Q: A phenylalanine near the target's N-terminus sits amid side chains from two helices of an 82-residue minibinder. The target is a FeoC-domain, HTH-type transcriptional regulator from Haematospirillum, possibly just one domain of it.

Target sequence: MNSLFAIRHCLQTYGPLSAADIAAHVNSTEEAVEPLIERWIAKGKARRITAPPPCGTRRGGCTTCPSVSVDLYEWV

Starting binder: SLSPAKRAELARLDSELAERFLAIEDSVGRPPPAIGEFAYRSGNRVLRRIERLLERDEPFDADAILDEAEREFREFVARVLQ

Modelled complex:
């Protein structure tokens, strides 16, 4: 079930995640989960991070990035 | 599946229960992880129950259901923090 509680648990356990990854975790669609993510952001409990897809470099920098950035979401 | 009106009611109750649980968690200040895990399990169970009642068009007292869930959560929090 894709509830605010399921979205919260997903972000607390696996975050940061894209909306696609969150949707996959809760067995739903991006369209269904994006409003729930936005509700948590509005409550001040989650935040949006726009970043290149992960590249495993220290200190958060990415030395080789794809041409596409993605929105990631994390629990604050 | 639920009608649009029933989906809106479920979403409203989802948000209201989340707010009640957040208020309890905020009063703790620094909640242990077990409190968040209980909130997840309890919240999902309650919303699934409400979803089933809405699907079956069964009358129910939403405030009573949320009050019971809130009371159980407060009791759990008290046990964890003692």
């Amino acid at each position: 079930m894709n509830s605010l509680f399921a979205i919260r648990h997903c972000l607390q356990t696996y975050g940061p995640l894209s909306a696609a990854d969150i949707a996959a975790h809760v067995n739903s669609t991006e369209e269904a989960v994006e409003p729930l993510i936005e509700r948590w952001i509005a409550k001040g409990k989650a935040r949006r991070i726009t970043a290149p897809p992960p590249c495993g470099t220290r200190r958060g920098g990415c030395t080789t990035c794809p041409s596409v950035s993605v929105d990631l979401y994390e629990w604050v | 599946s639920l009608s649009p009106a029933k989906r809106a009611e479920l979403a409203r109750l989802d948000s209201e229960l989340a707010e009640r649980f957040l208020a309890i968690e905020d009063s703790v200040g620094r909640p242990p992880p077990a409190i968040g895990e209980f909130a997840y399990r309890s919240g999902n169970r309650v919303l699934r129950r409400i979803e089933r009642l809405l699907e079956r068009d069964e009358p129910f007292d939403a405030d009573a259901i949320l009050d019971e869930a809130e009371r159980e959560f407060r009791e759990f929090v008290a046990r964890v923090l003692q």

How are substitutions in this binder judged?

A: Structures and outcomes alike come from a model that predicts the complex and scores its interface, with nothing measured in a laboratory. Each step is compared with the parent, the best design so far.

That phenylalanine, target Phe5, initially contacts Leu17 and Phe21 of the binder's first helix and Tyr40 and Leu47 of its second. Nearby, the target presents Met1, Leu4 and Trp40, along with the basic Arg8, Lys43 and Lys45.

Q: What happens with lysine in place of Glu25, in the binder's first helix?

A: It is a large predicted loss. Glu25 forms a salt bridge with target Arg8, and with lysine the model cannot place the binder reliably. Putting a positive charge opposite another probably turns attraction into repulsion. The starting design remains the parent.

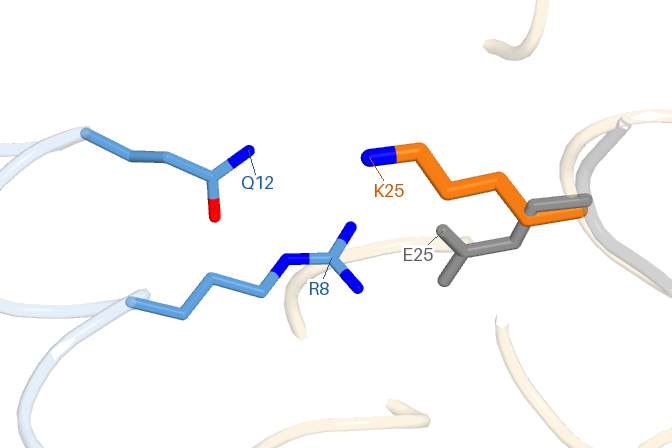
Lysine (orange) in place of Glu25 (gray), overlaid on the parent's pose, with target Arg8 and Gln12 in blue. In every panel, a dashed line is a polar contact in that particular model; a bond that most other predictions lack is treated as absent in the text.

Q: And valine in place of Asn44, in the second helix?

A: That ranks better and becomes the parent. Asn44 hydrogen-bonds to target Ser3, whereas valine rests against target Met1. A small hydrophobic side chain plausibly suits that methionine. Binder Leu10, Leu47 and Glu51 lose their contacts with Met1 in this model, however, so the gain may involve a local rearrangement.

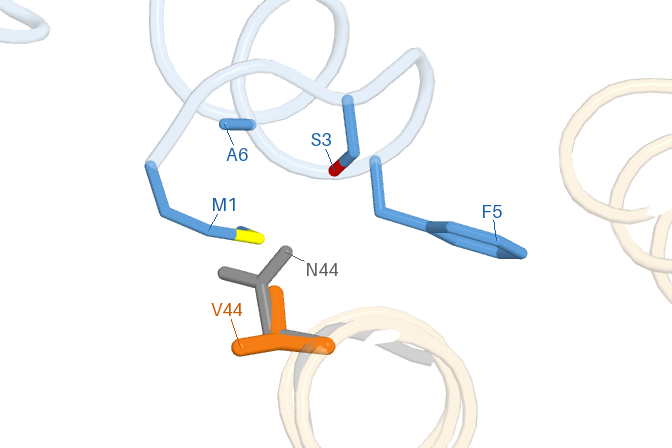
Valine in place of Asn44, with target Met1, Ser3, Phe5 and Ala6.

Q: What about aspartate in place of Ser15, in the first helix?

A: Predicted affinity is higher, and Asp15 is carried forward with Val44. The serine's hydrogen bond to target Lys43 becomes a salt bridge, and the aspartate also touches target Leu4. An acidic group appears to complement this basic part of the surface.

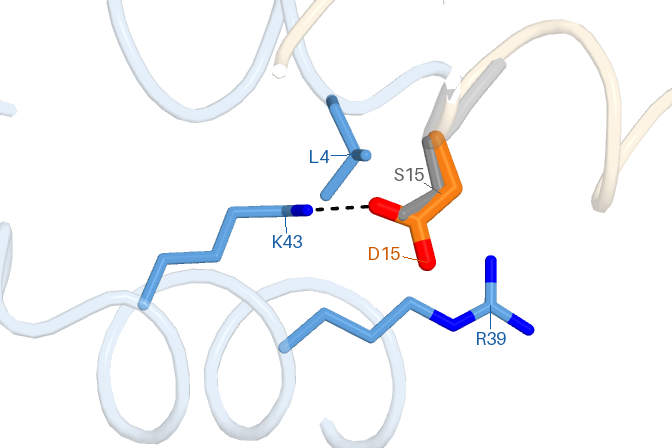
Aspartate in place of Ser15, with target Leu4, Arg39 and Lys43.

Q: One turn along that helix, how does methionine in place of Ala18 fare?

A: It brings a predicted gain and joins the parent. Going into this step, the alanine contacts only target Trp40. Methionine reaches Leu4, Phe5 and Arg8 as well, so its long, flexible side chain seems to fill space that a methyl group leaves empty. That apparently outweighs the packing lost between binder Glu19 and target Lys43, and between binder Leu22 and target Lys45.

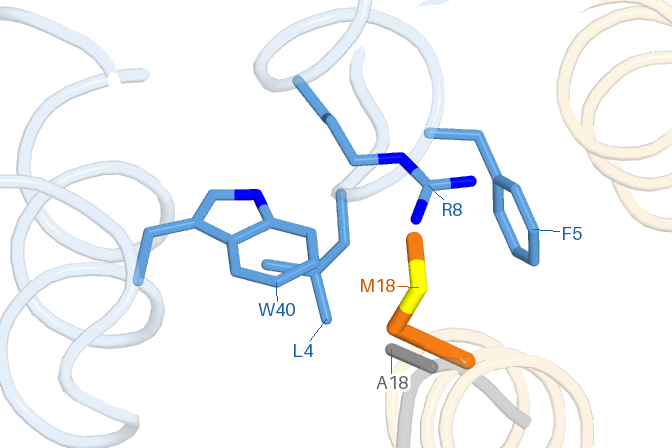
Methionine in place of Ala18, with target Leu4, Phe5, Arg8 and Trp40.

Q: What does phenylalanine in place of Leu22 do, another turn along?

A: The design ranks worse, so leucine stays. Leu22 lies against target Trp40, and phenylalanine keeps that contact while adding target Lys45. The contacts alone do not explain the loss, though a rigid ring may fit less comfortably beside the tryptophan.

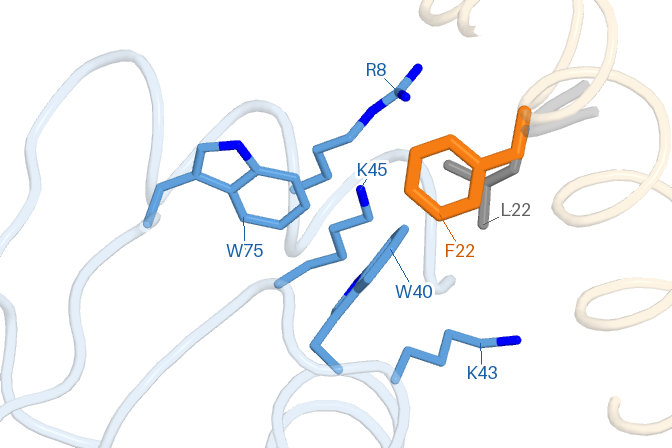
Phenylalanine in place of Leu22, with target Trp40, Lys43 and Lys45.

Q: And tyrosine in place of Met18?

A: It is far inferior by the score, and Met18 is kept. Tyrosine still meets target Leu4, Phe5 and Trp40, but exchanges Arg8 for Lys43. Meanwhile binder Asp15 comes away from target Leu4, and binder Leu22 from target Trp40. Since methionine outranks both alanine and tyrosine, the likely preference is for a side chain that fills the space without displacing its neighbours.

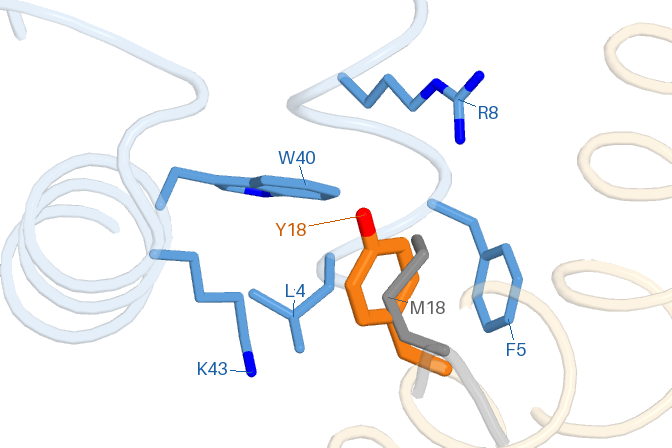
Tyrosine in place of Met18, with target Leu4, Phe5, Arg8, Trp40 and Lys43.

Q: What comes of proline in place of Asp14, in the first helix?

A: Predicted affinity is far lower, and the parent stands. Asp14 sits against target Ser3 and Leu4 and hydrogen-bonds to the Leu4 backbone. The proline variant yields no trustworthy binding arrangement. Proline cannot make that bond and may also distort the binder's helix, two effects this step cannot separate.

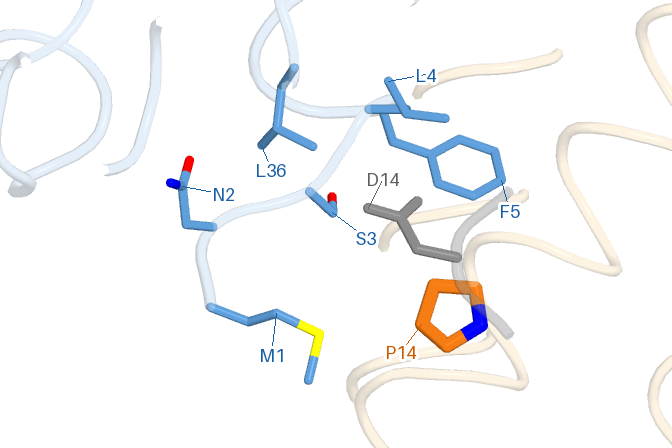
Proline in place of Asp14, with target Met1 through Phe5 and Leu36.

Q: How about isoleucine in place of Leu10, earlier in that helix?

A: It is predicted to be harmless but offers no gain, so Leu10 stays. Either side chain only grazes target Met1. Moving a branch point at the fringe of the interface probably changes little that the target encounters.

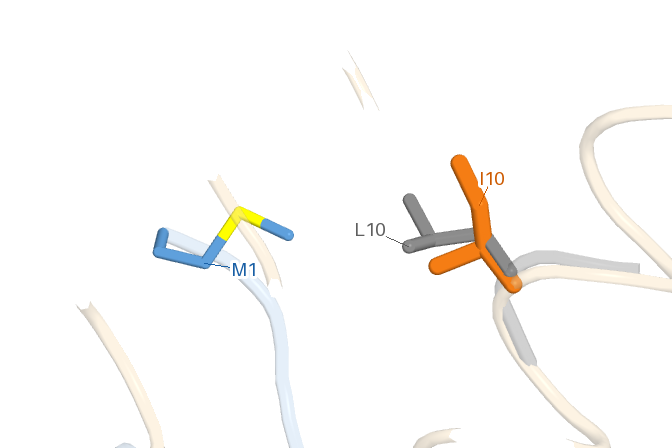
Isoleucine in place of Leu10, with target Met1.

Q: In the second helix, what follows from leucine in place of Arg48?

A: The ranking is about the same, and the parent keeps arginine. Both residues lean on target Met1. The hydrocarbon portion of arginine may serve as well as leucine does, with the charge contributing little.

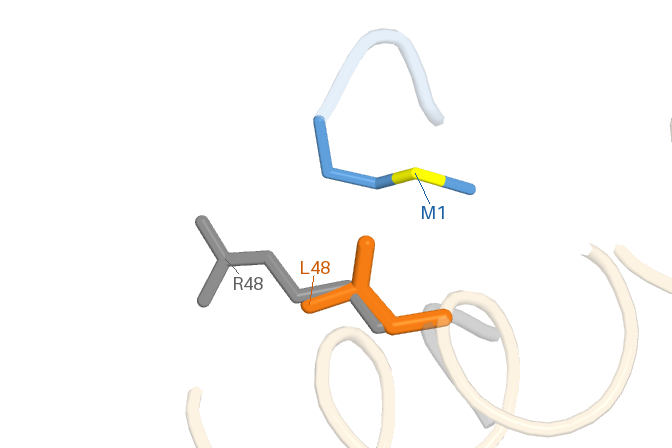
Leucine in place of Arg48, with target Met1.

Q: What about asparagine in place of Asp14?

A: This is predicted to be very harmful and is not retained. The model no longer settles on a dependable complex, although asparagine is nearly the same size as aspartate. Target Leu4 lies at the start of a helix, where free backbone NH groups often favor a negatively charged partner. A neutral amide may be a poor replacement for the carboxylate that bonds there. Helix distortion by proline therefore seems insufficient to explain this position's sensitivity.

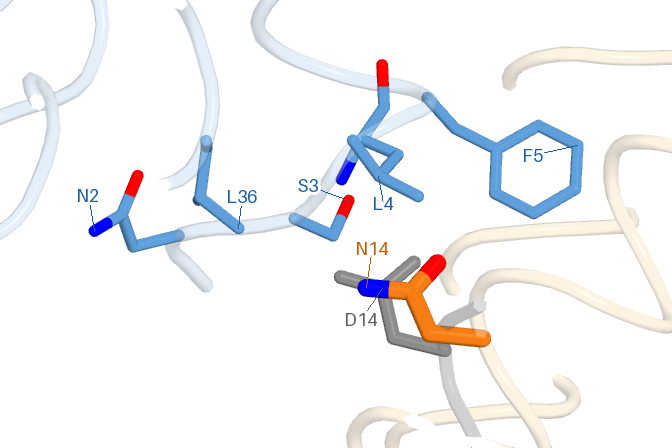
Asparagine in place of Asp14, with target Asn2, Ser3, Leu4 and Phe5.

Q: And tyrosine in place of Phe21, in the first helix?

A: Predicted affinity is essentially unchanged, so Phe21 remains. Either ring packs against target Phe5. The added hydroxyl seems to be accommodated without supplying anything useful.

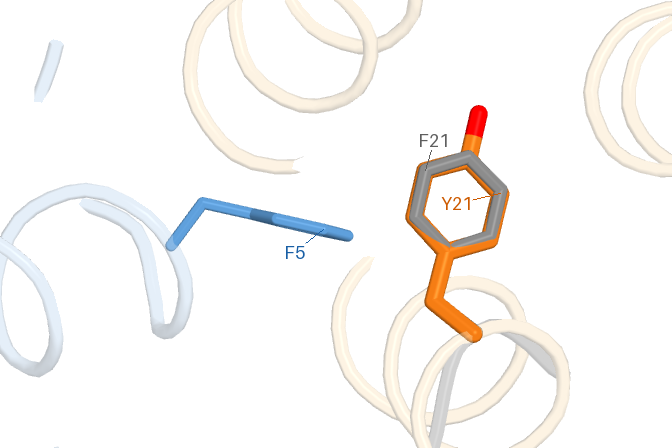
Tyrosine in place of Phe21, with target Phe5.

Q: How does phenylalanine in place of Asp14 rank?

A: Far worse, and aspartate stays. The contacts with target Ser3 and Leu4 give way to an uncertain placement of the whole binder. The ring cannot accept the backbone hydrogen bond and may also crowd the site. Proline, asparagine and phenylalanine all lack the carboxylate, which is the simplest shared explanation for their predicted losses.

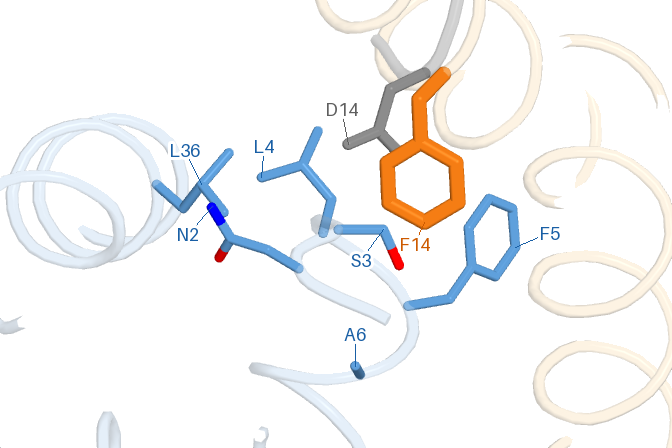
Phenylalanine in place of Asp14, overlaid on the parent's pose, with target Ser3, Leu4, Phe5 and Leu36.

Q: What does tryptophan in place of Glu51 do in the second helix?

A: It is neutral by the score and is not adopted. In the current parent, Glu51 again touches target Met1, and tryptophan does likewise. The much larger side chain finds no further partner, which may be why its hydrophobic surface brings no benefit.

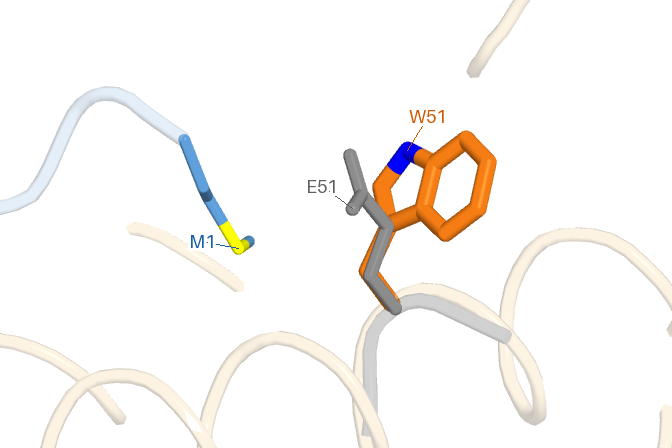
Tryptophan in place of Glu51, with target Met1.

Q: Back in the first helix, what about tyrosine in place of Asp15?

A: It ranks about level with the parent, which keeps Asp15. By now the aspartate touches target Leu4 and forms salt bridges with both Arg39 and Lys43. Tyrosine gives up the bridges and lies against Leu4 and Arg39. Elsewhere, binder Leu22 gains contact with target Lys43, and binder Leu47 takes over from Val44 at target Met1. The new packing may offset the lost charge pairs.

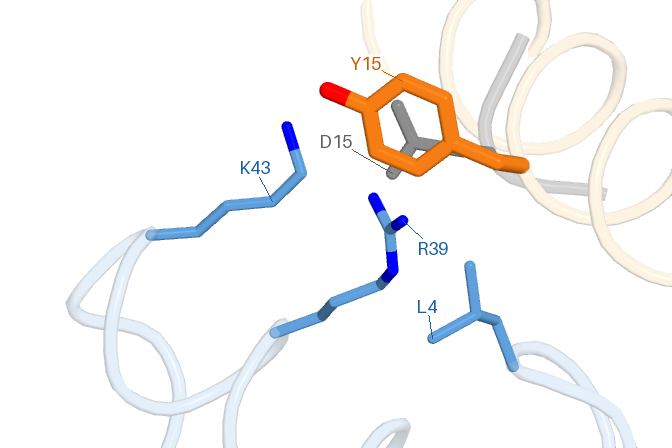
Tyrosine in place of Asp15, with target Leu4, Arg39 and Lys43.

Q: And serine in place of Asp15, restoring the starting residue?

A: There is no clear predicted gain or loss, and the parent is unchanged. Serine hydrogen-bonds to target Arg39, losing the salt bridges and the Leu4 contact, while binder Leu22 picks up target Lys43. Aspartate outranks serine in the earlier step, before Met18 is present, so its advantage may depend on the surrounding residues. The contacts do not settle why.

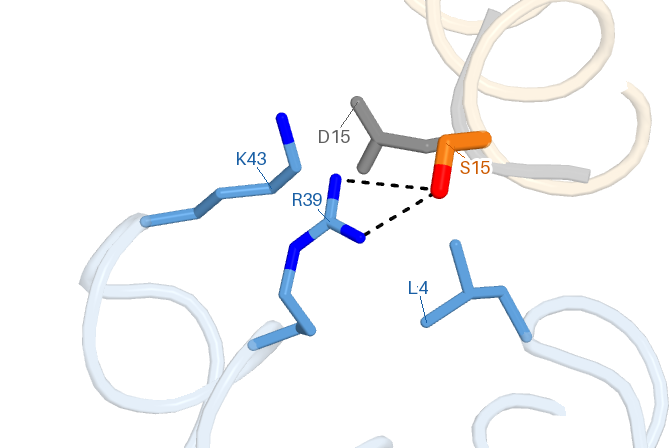
Serine in place of Asp15, with target Leu4, Arg39 and Lys43.

Q: What happens with glycine in place of Ala39, in the binder's second helix?

A: The substitution is predicted to be harmless, though not helpful, and alanine stays. Ala39 only brushes target Phe5 and Arg8, and glycine keeps just a faint contact with Phe5. The methyl group seems to contribute little to the interface.

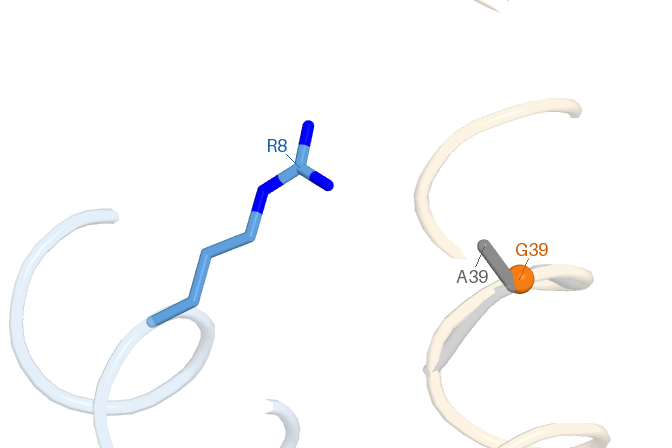
Glycine in place of Ala39, with target Arg8.

Q: How does glutamate in place of Arg48 compare?

A: It scores much like the parent and is not carried forward. Glutamate contacts target Met1, as arginine does. With positive, hydrophobic and negative side chains ranking alike, this position appears largely indifferent to charge.

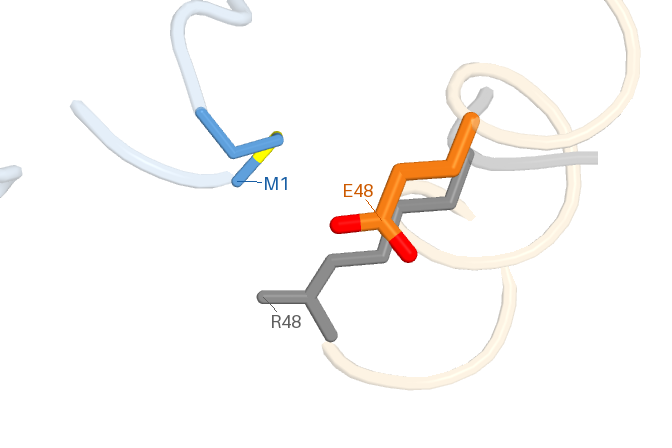
Glutamate in place of Arg48, with target Met1.

Q: And tryptophan in place of Glu25?

A: The result is a large predicted loss, so Glu25 is retained. Tryptophan lies against target Arg8 but cannot form the salt bridge, and binder Met18 loses its own contact with that arginine. Together with the lysine result, this suggests that Arg8 needs an acidic partner and that contact alone is not enough.

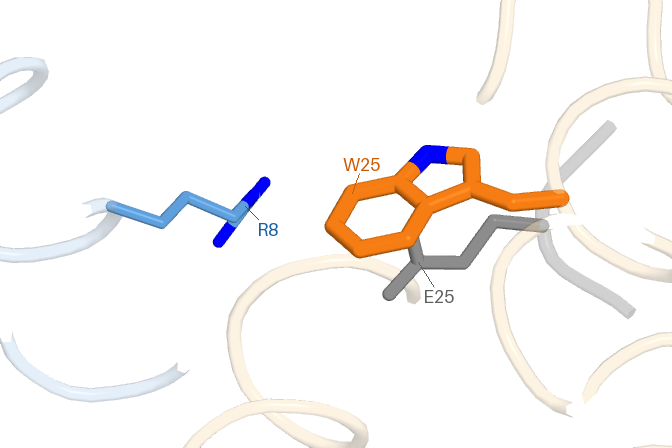
Tryptophan in place of Glu25, with target Arg8.

Q: Which design ranks best overall?

A: The one with valine in place of Asn44, aspartate in place of Ser15 and methionine in place of Ala18. It ranks far better than the start, and its interface is predicted with confidence.

Final binder: SLSPAKRAELARLDDELMERFLAIEDSVGRPPPAIGEFAYRSGVRVLRRIERLLERDEPFDADAILDEAEREFREFVARVLQ

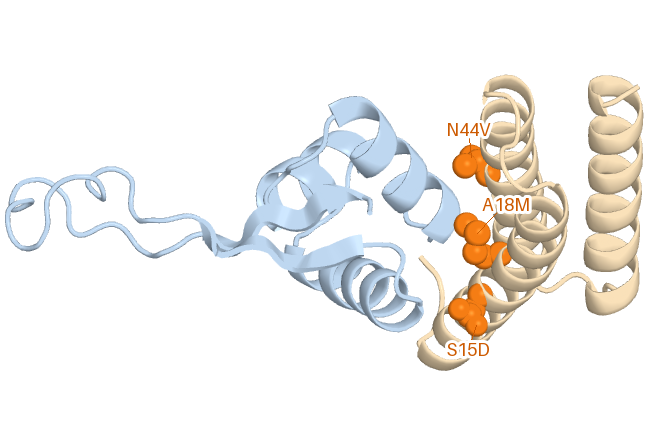
The whole final complex, with the target in pale blue, the binder in pale orange and the substituted side chains Asp15, Met18 and Val44 as orange spheres.

Q: What does this target want from a binder?

A: The predictions favor a hydrophobic centre flanked by acidic residues, mostly on the binder's first helix. The clearest preferences are Asp14, bonding to the backbone of target Leu4, and Glu25, pairing with target Arg8. Between them, a flexible methionine at binder position 18 spans target Leu4, Phe5, Arg8 and Trp40, and leucine at 22 suits Trp40. Either phenylalanine or tyrosine at 21 serves against target Phe5.

Valine is favored over asparagine at binder position 44, beside target Met1. Aspartate at 15 complements target Arg39 and Lys43, although serine and tyrosine do about as well once Met18 is present. Binder Leu17, Tyr40 and Leu47 also surround target Phe5, and binder Glu19 and Asp26 pair with target Lys43 and Lys45, but no step tests them.

The substitutions tried at binder positions 10, 39, 48 and 51 make little difference. What the predictions argue against is removing the carboxylate at 14 or 25, or placing a bulky aromatic ring at 18 or 22.